Engineer: What surface does this antibody Fv cover on its target, a bacterial GIY-YIG domain-containing protein?

The target is: MNKKSIQLDWKGYFEYTDGNVQKYAPTKAGVYKIGIKQKDEKLAVRYVGQANDLDRRLKEHLDLDNEPNECLVERLRKYHAEFSFAEVSTQSDRDGAEKALYDFYKPACNDADTIPNGPDIEINPR

The starting design is: VH: EVQLVQSGAEVKKPGASVKVSCKASGYTFTKYFIHWVRQAPGQGLEWMGRISTASGDTNYAQKFQGRVTMTRDTSISTAYMELSRLRSDDTAVYYCARGIFNYWGQGTLVTVSS VL: QSVLTQPPSVSEAPRQRVTISCSGSSSNIGKSETHWYQQLPGKAPKLLIYYDDRRPAGVSDRFSGSKSGTSASLAISGLQSEDEADYYCAAIDRSLREVVFGGGTKLTVL

The two are predicted to dock like this:
């Protein structure tokens, strides 16, 4: 029948610093987007993800010497970045939302092989 | 199809150096770190370091600092690991792996014996 | 001796369930995602679980991962003889700035 639809309550974008992650990102489960500022002042979403703890995960990406995603490391070192997130409490909905965000943005820094096989859901990507 | 194909087995004497290659195909080489992991006979996995394929920047495990050099040639999508001043306890299978270790090379046996 | 501690071996009967523990610290499992690898005899390791509890395409839902505090666990249900292998956990240790592996666990299906 019709696929499930979830209206995400996006917060941000905020400048991507440890201080702003601490200030704005909850210790709750959800999905998130990392945008990189382009020459035309627009953000391009370069990474999407999910976490059981948004605050922790977003801080982990900023530990660049230990960040496993090379594309993300190179961009976070070189460019102005911002983040946005939405709380999503269940794993199934997070998998579906992450998949939908990946399909919508096709972010340069995501590894297609690690995007979860989530349910086919409709979301508001922004 | 993502593949990492490593160079063949090597036999070395103590004090020598070895350079193992890892040729990547089926994906954008400069998008992912390449890691090097070794496994001595009957032992577990031991991380040696990683290289940024885009920038060439490296991060080596402290144990290998000063003996290991990791390089890459983006024109042929190939990463290299060189281990110098070899000793008998460097006998191991050496693997390259991509990103979060979701793809591994087939391994290269390096035997160090007098 | 490994930074992450695993039991050296576990065994269980076919079709049963087994868990393999991986004990770390606040500098590794407590601050980083845990991944699990299967290594069949004579083969390179293969990713089973990434980001604590996710399966890559092609990995059976008989395999599951979980994490609590500074410990991670791999569970294998419906054990089959093909599951006999060595299993390794891994995480980044943010204090050492290194990837660390567990010592490995040999699974025997009796």

Analyst: It covers helices, a strand and loops rich in charged side chains. Numbering runs sequentially along each chain. All structures and binding outcomes here are computer predictions, with no laboratory measurement behind them. Each trial is compared with the template, the best design so far.

Engineer: What happens with heavy-chain Ile100 to Leu and light-chain Arg54 to Tyr?

Analyst: The pair comes out behind in the prediction, with no reliable pose. Ile100 packs against target Thr114, while Arg54 hydrogen-bonds to target Gln50 and pairs with Glu98. Tyrosine cannot form that salt bridge, but either mutation could be responsible.

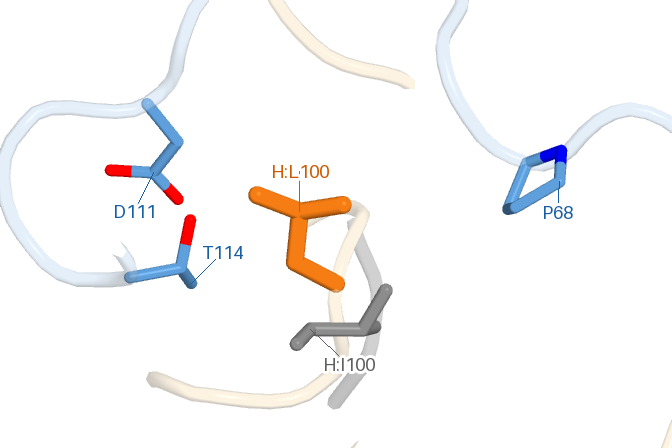
Heavy-chain Ile100 to Leu, overlaid on the template's pose near Pro68, Asp111 and Thr114, with the old side chain gray, the new orange and target residues blue. Only one of the repeated predictions is pictured each time, with dashes for its possible hydrogen bonds; a bond that most other predictions lack is treated as absent in the text.

Engineer: And light-chain Arg94 to Pro, in CDR-L3?

Analyst: That falls behind, and its placement is uncertain. Arginine lies against target Glu60 and Asn66 and forms a salt bridge with Asp63. Proline removes the charge and may distort the loop.

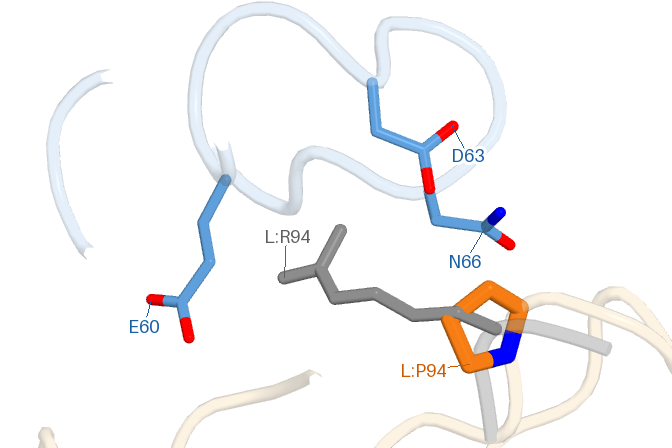
Light-chain Arg94 to Pro, with target Glu60, Asp63 and Asn66.

Engineer: How about light-chain Glu33 to Ser and Arg54 to Gly?

Analyst: The prediction puts them behind, without a dependable pose. Glu33 pairs with target Arg57, though it also sits near the like-charged Glu60. The mutations remove both that salt bridge and Arg54's, so their effects cannot be separated.

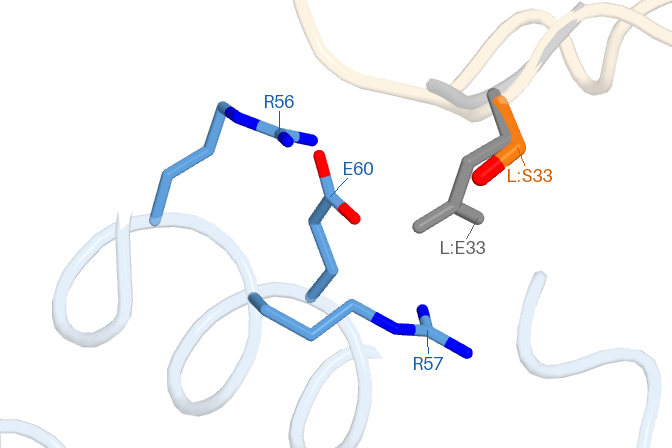
Light-chain Glu33 to Ser, overlaid on the template's pose near target Arg56, Arg57 and Glu60.

Engineer: What does heavy-chain Tyr32 to His do in CDR-H1?

Analyst: It comes out ahead and joins the template. Both rings rest against target Asp111, and neighboring heavy-chain Lys31 loses contact with target Cys109 and Asn110. These contacts do not explain the gain.

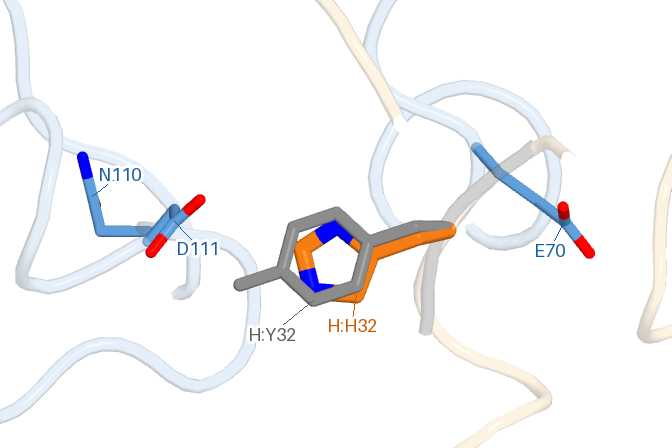
Heavy-chain Tyr32 to His, with target Glu70, Asn110 and Asp111.

Engineer: And heavy-chain Ser55 to Asp, in CDR-H2?

Analyst: It lands far behind, with no trustworthy pose. The serine only grazes target Glu70, but an aspartate there plausibly repels that acid.

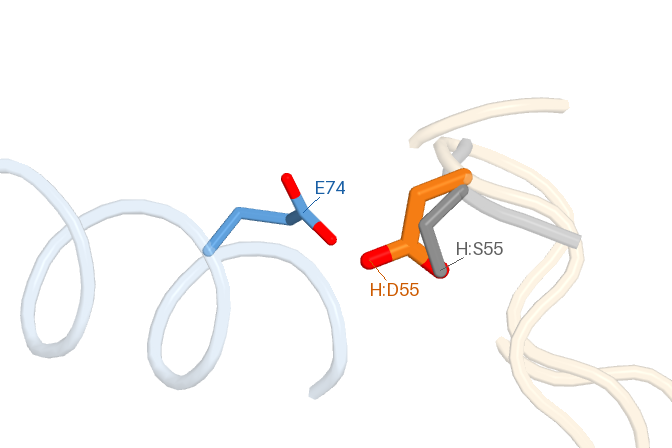
Heavy-chain Ser55 to Asp, overlaid on the template's pose near target Glu74.

Engineer: Suppose heavy-chain His32 and Asn102 both go to Ser, with light-chain Lys31 to Ile?

Analyst: The trio trails by a wide margin, its pose unresolved. His32 packs against target Asp111 and Asn102 hydrogen-bonds to it, while Lys31 just brushes target Glu60. Serines may be too short to hold Asp111, though no mutation is isolated.

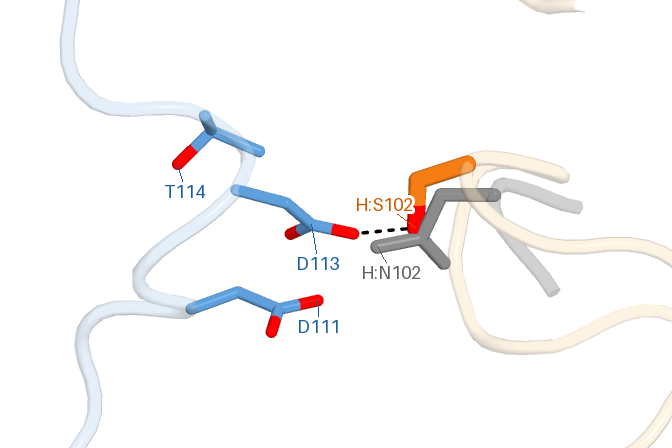
Heavy-chain Asn102 to Ser, with target Asp111, Asp113 and Thr114.

Engineer: What about heavy-chain Phe33 to Leu with light-chain Asp53 to Asn?

Analyst: They come out far behind, and the model cannot settle on a pose. Phe33 lies against target Pro68 and Glu70, whereas Asp53 hardly reaches target Gln91. Losing the flat ring is a plausible cause, unproven in a pair.

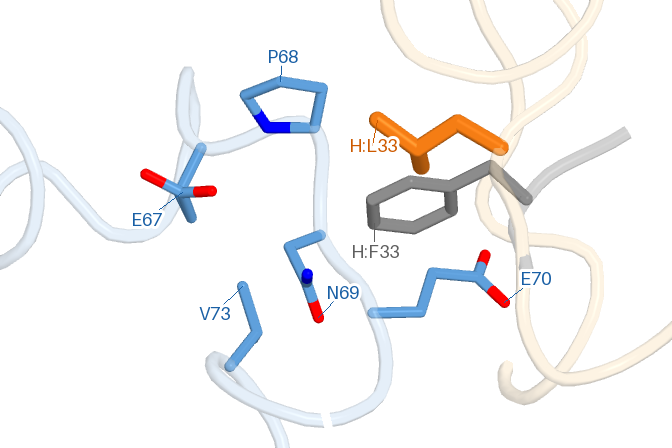
Heavy-chain Phe33 to Leu, with target Pro68, Glu70 and Val73.

Engineer: And heavy-chain Ser52 to Val with light-chain Tyr50 to Asn?

Analyst: This variant also ends far behind, with no clear placement. Valine lacks the hydroxyl that bonds to target Glu70. Framework Tyr50 packs against target Thr114 and bonds to its backbone, which the shorter asparagine may not reach.

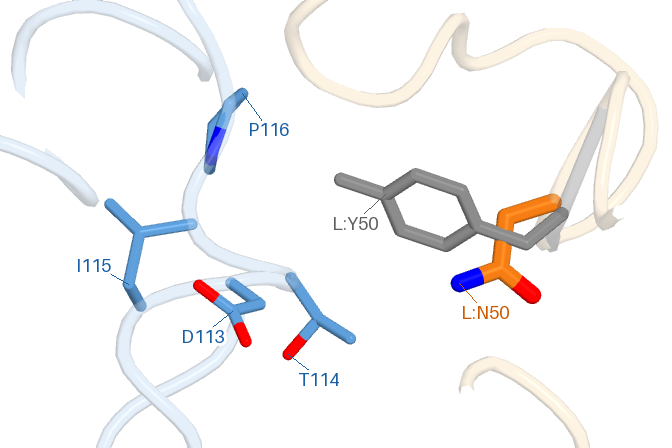
Light-chain Tyr50 to Asn, overlaid on the template's pose near target Thr114 and Ile115.

Engineer: How do heavy-chain Arg98 to Gln and light-chain Arg54 to Lys fare?

Analyst: Far behind, with an unreliable pose. Arg98 in CDR-H3 pairs with target Asp111, and Arg54 in this template with target Asp95 and Glu98. Lysine keeps its charge and glutamine does not, so suspicion leans toward position 98.

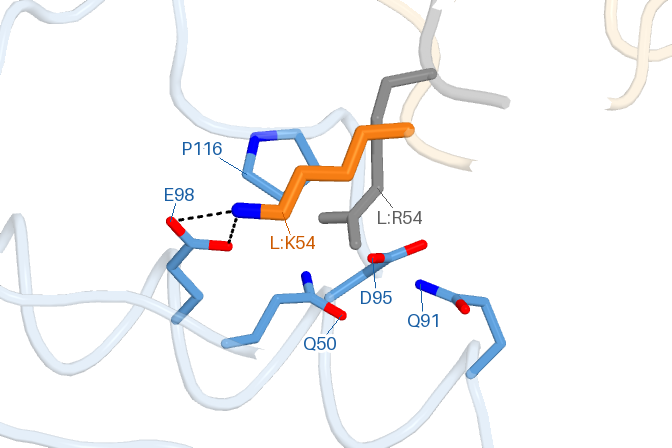
Light-chain Arg54 to Lys, with target Gln50, Asp95 and Glu98.

Engineer: What if light-chain Lys31, Glu33 and Arg97 all go to Ser?

Analyst: The combination comes out ahead and becomes the template. Ser31 makes only glancing contact. Ser33 gives up the salt bridge to target Arg57 but hydrogen-bonds to Glu60, probably relieving repulsion, while light-chain Tyr51 now engages Arg57. Ser97 trades a salt bridge with target Asp65 for a hydrogen bond to Asn66. The credit is shared, but Ser33's earlier loss may owe more to its partner, Gly54.

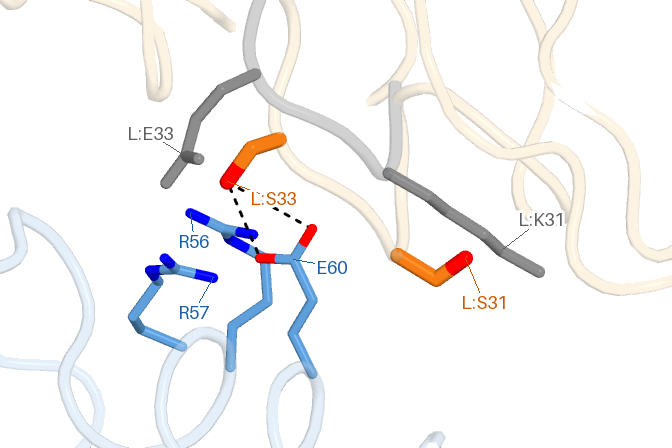
Light-chain Glu33 to Ser and Lys31 to Ser, with target Arg56, Arg57 and Glu60.

Engineer: And light-chain Arg94 to Tyr?

Analyst: The prediction leaves it far behind. Tyrosine still rests against target Asp63, but the salt bridge is gone, and a few hydrogen bonds shift elsewhere. Together with the proline result, this suggests that the positive charge matters.

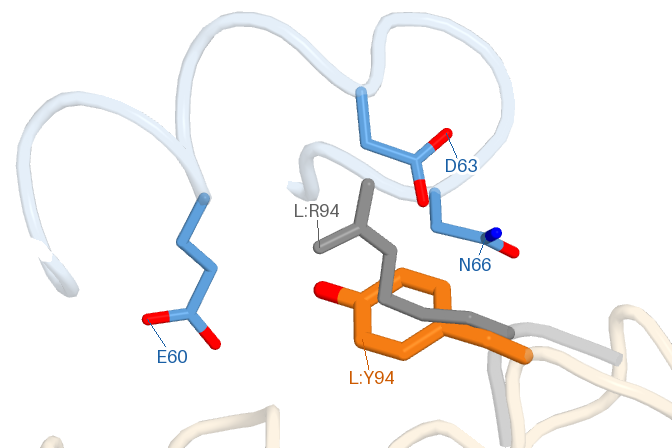
Light-chain Arg94 to Tyr, with target Glu60, Asp63 and Asn66.

Engineer: What about light-chain Tyr50 to Val, Arg94 to Ser and Ser97 to Phe?

Analyst: They finish far behind, without a credible pose. The new side chains cannot reproduce the polar bonds to target Thr114, Asp63 and Asn66, respectively. Any of those losses could contribute.

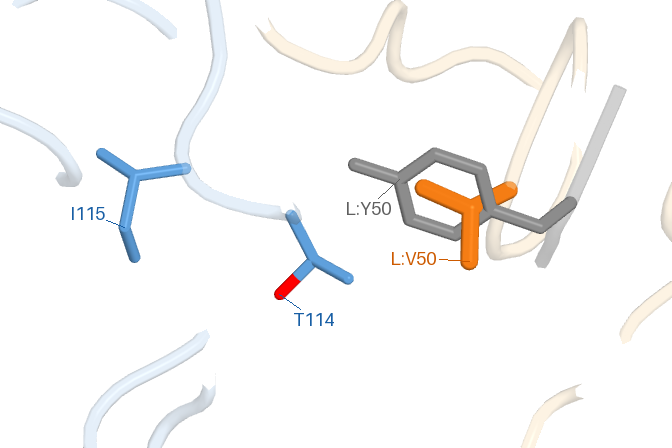
Light-chain Tyr50 to Val, with target Thr114 and Ile115.

Engineer: And light-chain Asp53 to Tyr with Arg54 to Gln, in CDR-L2?

Analyst: These come out far ahead, and both enter the template. Asp53 hydrogen-bonds only to target Asn52. Tyrosine spreads across target Gln50, Ala51, Asn52 and Gln91, bonding to Gln50, Arg94 and the Ala51 backbone. Gln54 stays against target Gln50, trades its hydrogen bond there for one to Glu98, and removes a positive charge near the target's Arg94. Broader packing and less repulsion may both help.

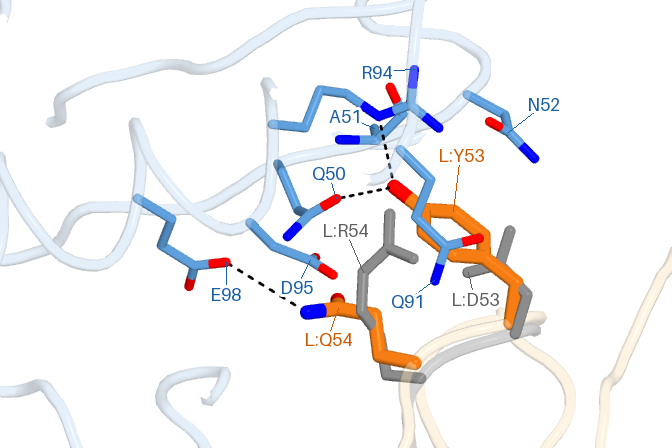
Light-chain Asp53 to Tyr and Arg54 to Gln, with target Gln50, Asn52, Gln91, Arg94 and Glu98.

Engineer: How does heavy-chain Phe33 to His compare?

Analyst: It comes out about level, so Phe33 stays. Histidine hydrogen-bonds to target Glu70 but loses the packing against Pro68 and Val73. Neighboring residues lose bonds to Glu70 while others form to target Asp111 and Asp113, and the changes seem to cancel.

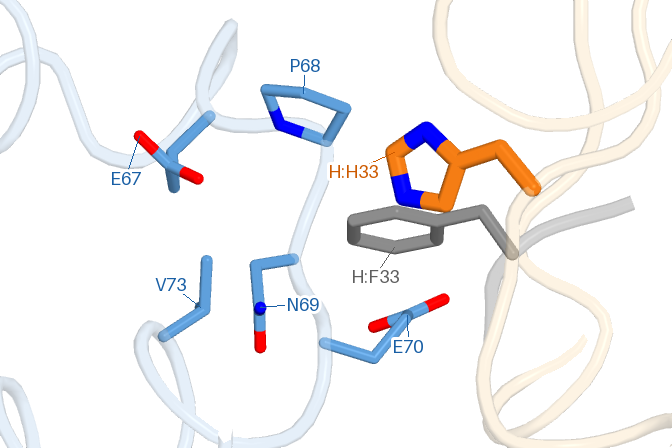
Heavy-chain Phe33 to His, with target Pro68, Glu70 and Val73.

Engineer: And heavy-chain Phe33 to Tyr, with light-chain Ser33 to Tyr and Asp52 to Phe?

Analyst: That set drops far behind, its placement in doubt. Ser33 bonds to target Arg56 and Glu60, and Asp52 pairs with Arg56. Bulky rings could disrupt this network, or the added hydroxyl on heavy-chain residue 33 could crowd target Pro68 and Val73.

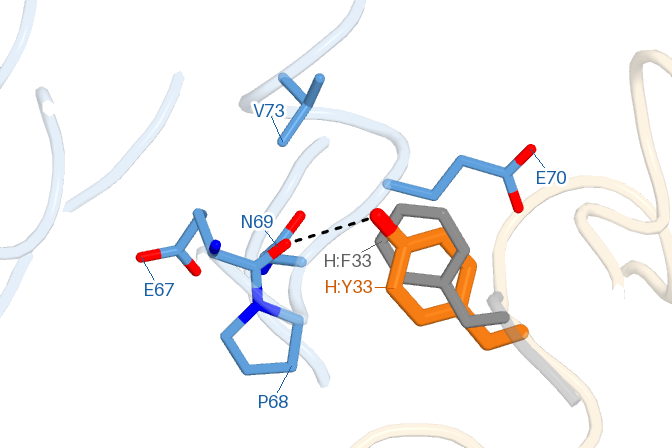
Heavy-chain Phe33 to Tyr, with target Pro68, Glu70 and Val73.

Engineer: What does light-chain Pro56 to Phe do, in CDR-L2?

Analyst: It moves ahead and is kept. Proline scarcely meets target Asp113, while phenylalanine packs against both Asp113 and Thr114. That added surface apparently outweighs the lost hydrogen bond between heavy-chain Asn102 and target Asp111.

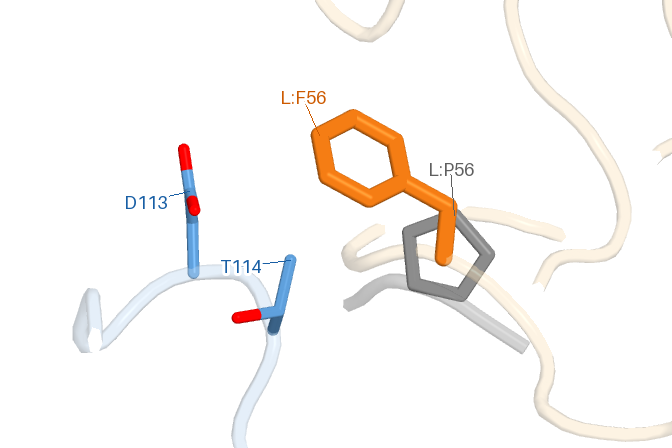
Light-chain Pro56 to Phe, with target Asp113 and Thr114.

Engineer: And light-chain Asp52 to Arg?

Analyst: It comes out far behind, with no firm pose. Reversing the charge probably turns the salt bridge with target Arg56 into repulsion.

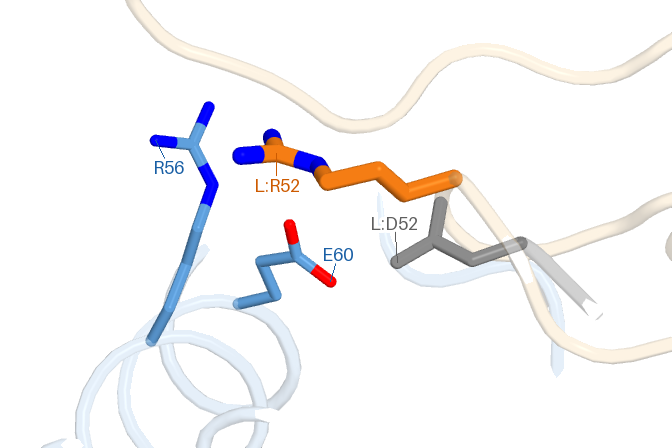
Light-chain Asp52 to Arg, with target Arg56 and Glu60.

Engineer: Which design is best overall?

Analyst: The template carrying heavy-chain His32 and light-chain Ser31, Ser33, Tyr53, Gln54, Phe56 and Ser97. It is far ahead of the start in the prediction, with a confidently modelled interface.

Its sequence is: VH: EVQLVQSGAEVKKPGASVKVSCKASGYTFTKHFIHWVRQAPGQGLEWMGRISTASGDTNYAQKFQGRVTMTRDTSISTAYMELSRLRSDDTAVYYCARGIFNYWGQGTLVTVSS VL: QSVLTQPPSVSEAPRQRVTISCSGSSSNIGSSSTHWYQQLPGKAPKLLIYYDYQRFAGVSDRFSGSKSGTSASLAISGLQSEDEADYYCAAIDRSLSEVVFGGGTKLTVL

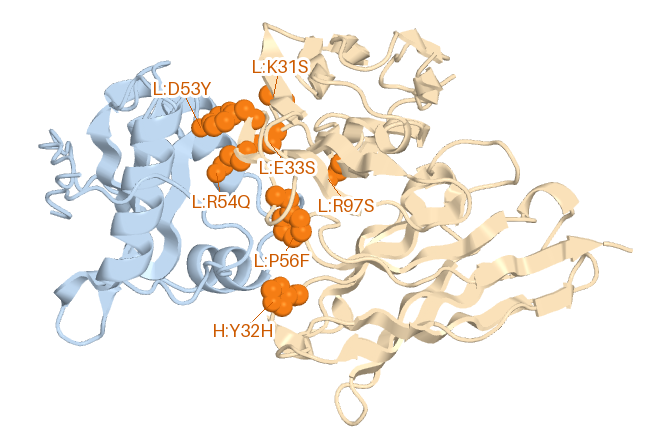
The whole final complex, with the target pale blue, the binder pale orange and side chains that differ from the start as orange spheres.

Engineer: So what does this target want from a binder?

Analyst: The predictions favor light-chain Asp52 facing target Arg56, and light-chain Arg94 facing target Asp63. They favor aromatic packing from light-chain Tyr53 around target Gln50 and Phe56 on target Asp113 and Thr114. Neutral polar side chains suit light-chain positions 31, 33, 54 and 97, though those gains, like Tyr53's, come in combinations.

On the heavy chain, they favor His32, a phenylalanine or histidine ring at 33, and the small Ser52, Thr53 and Ala54 bonding to target Glu70. Heavy-chain Arg98 against target Asp111 and light-chain Tyr50 against target Thr114 look worth keeping, although neither is changed alone. The clearest things to avoid are an acid at heavy-chain 55, a positive charge at light-chain 52 and loss of the arginine at light-chain 94.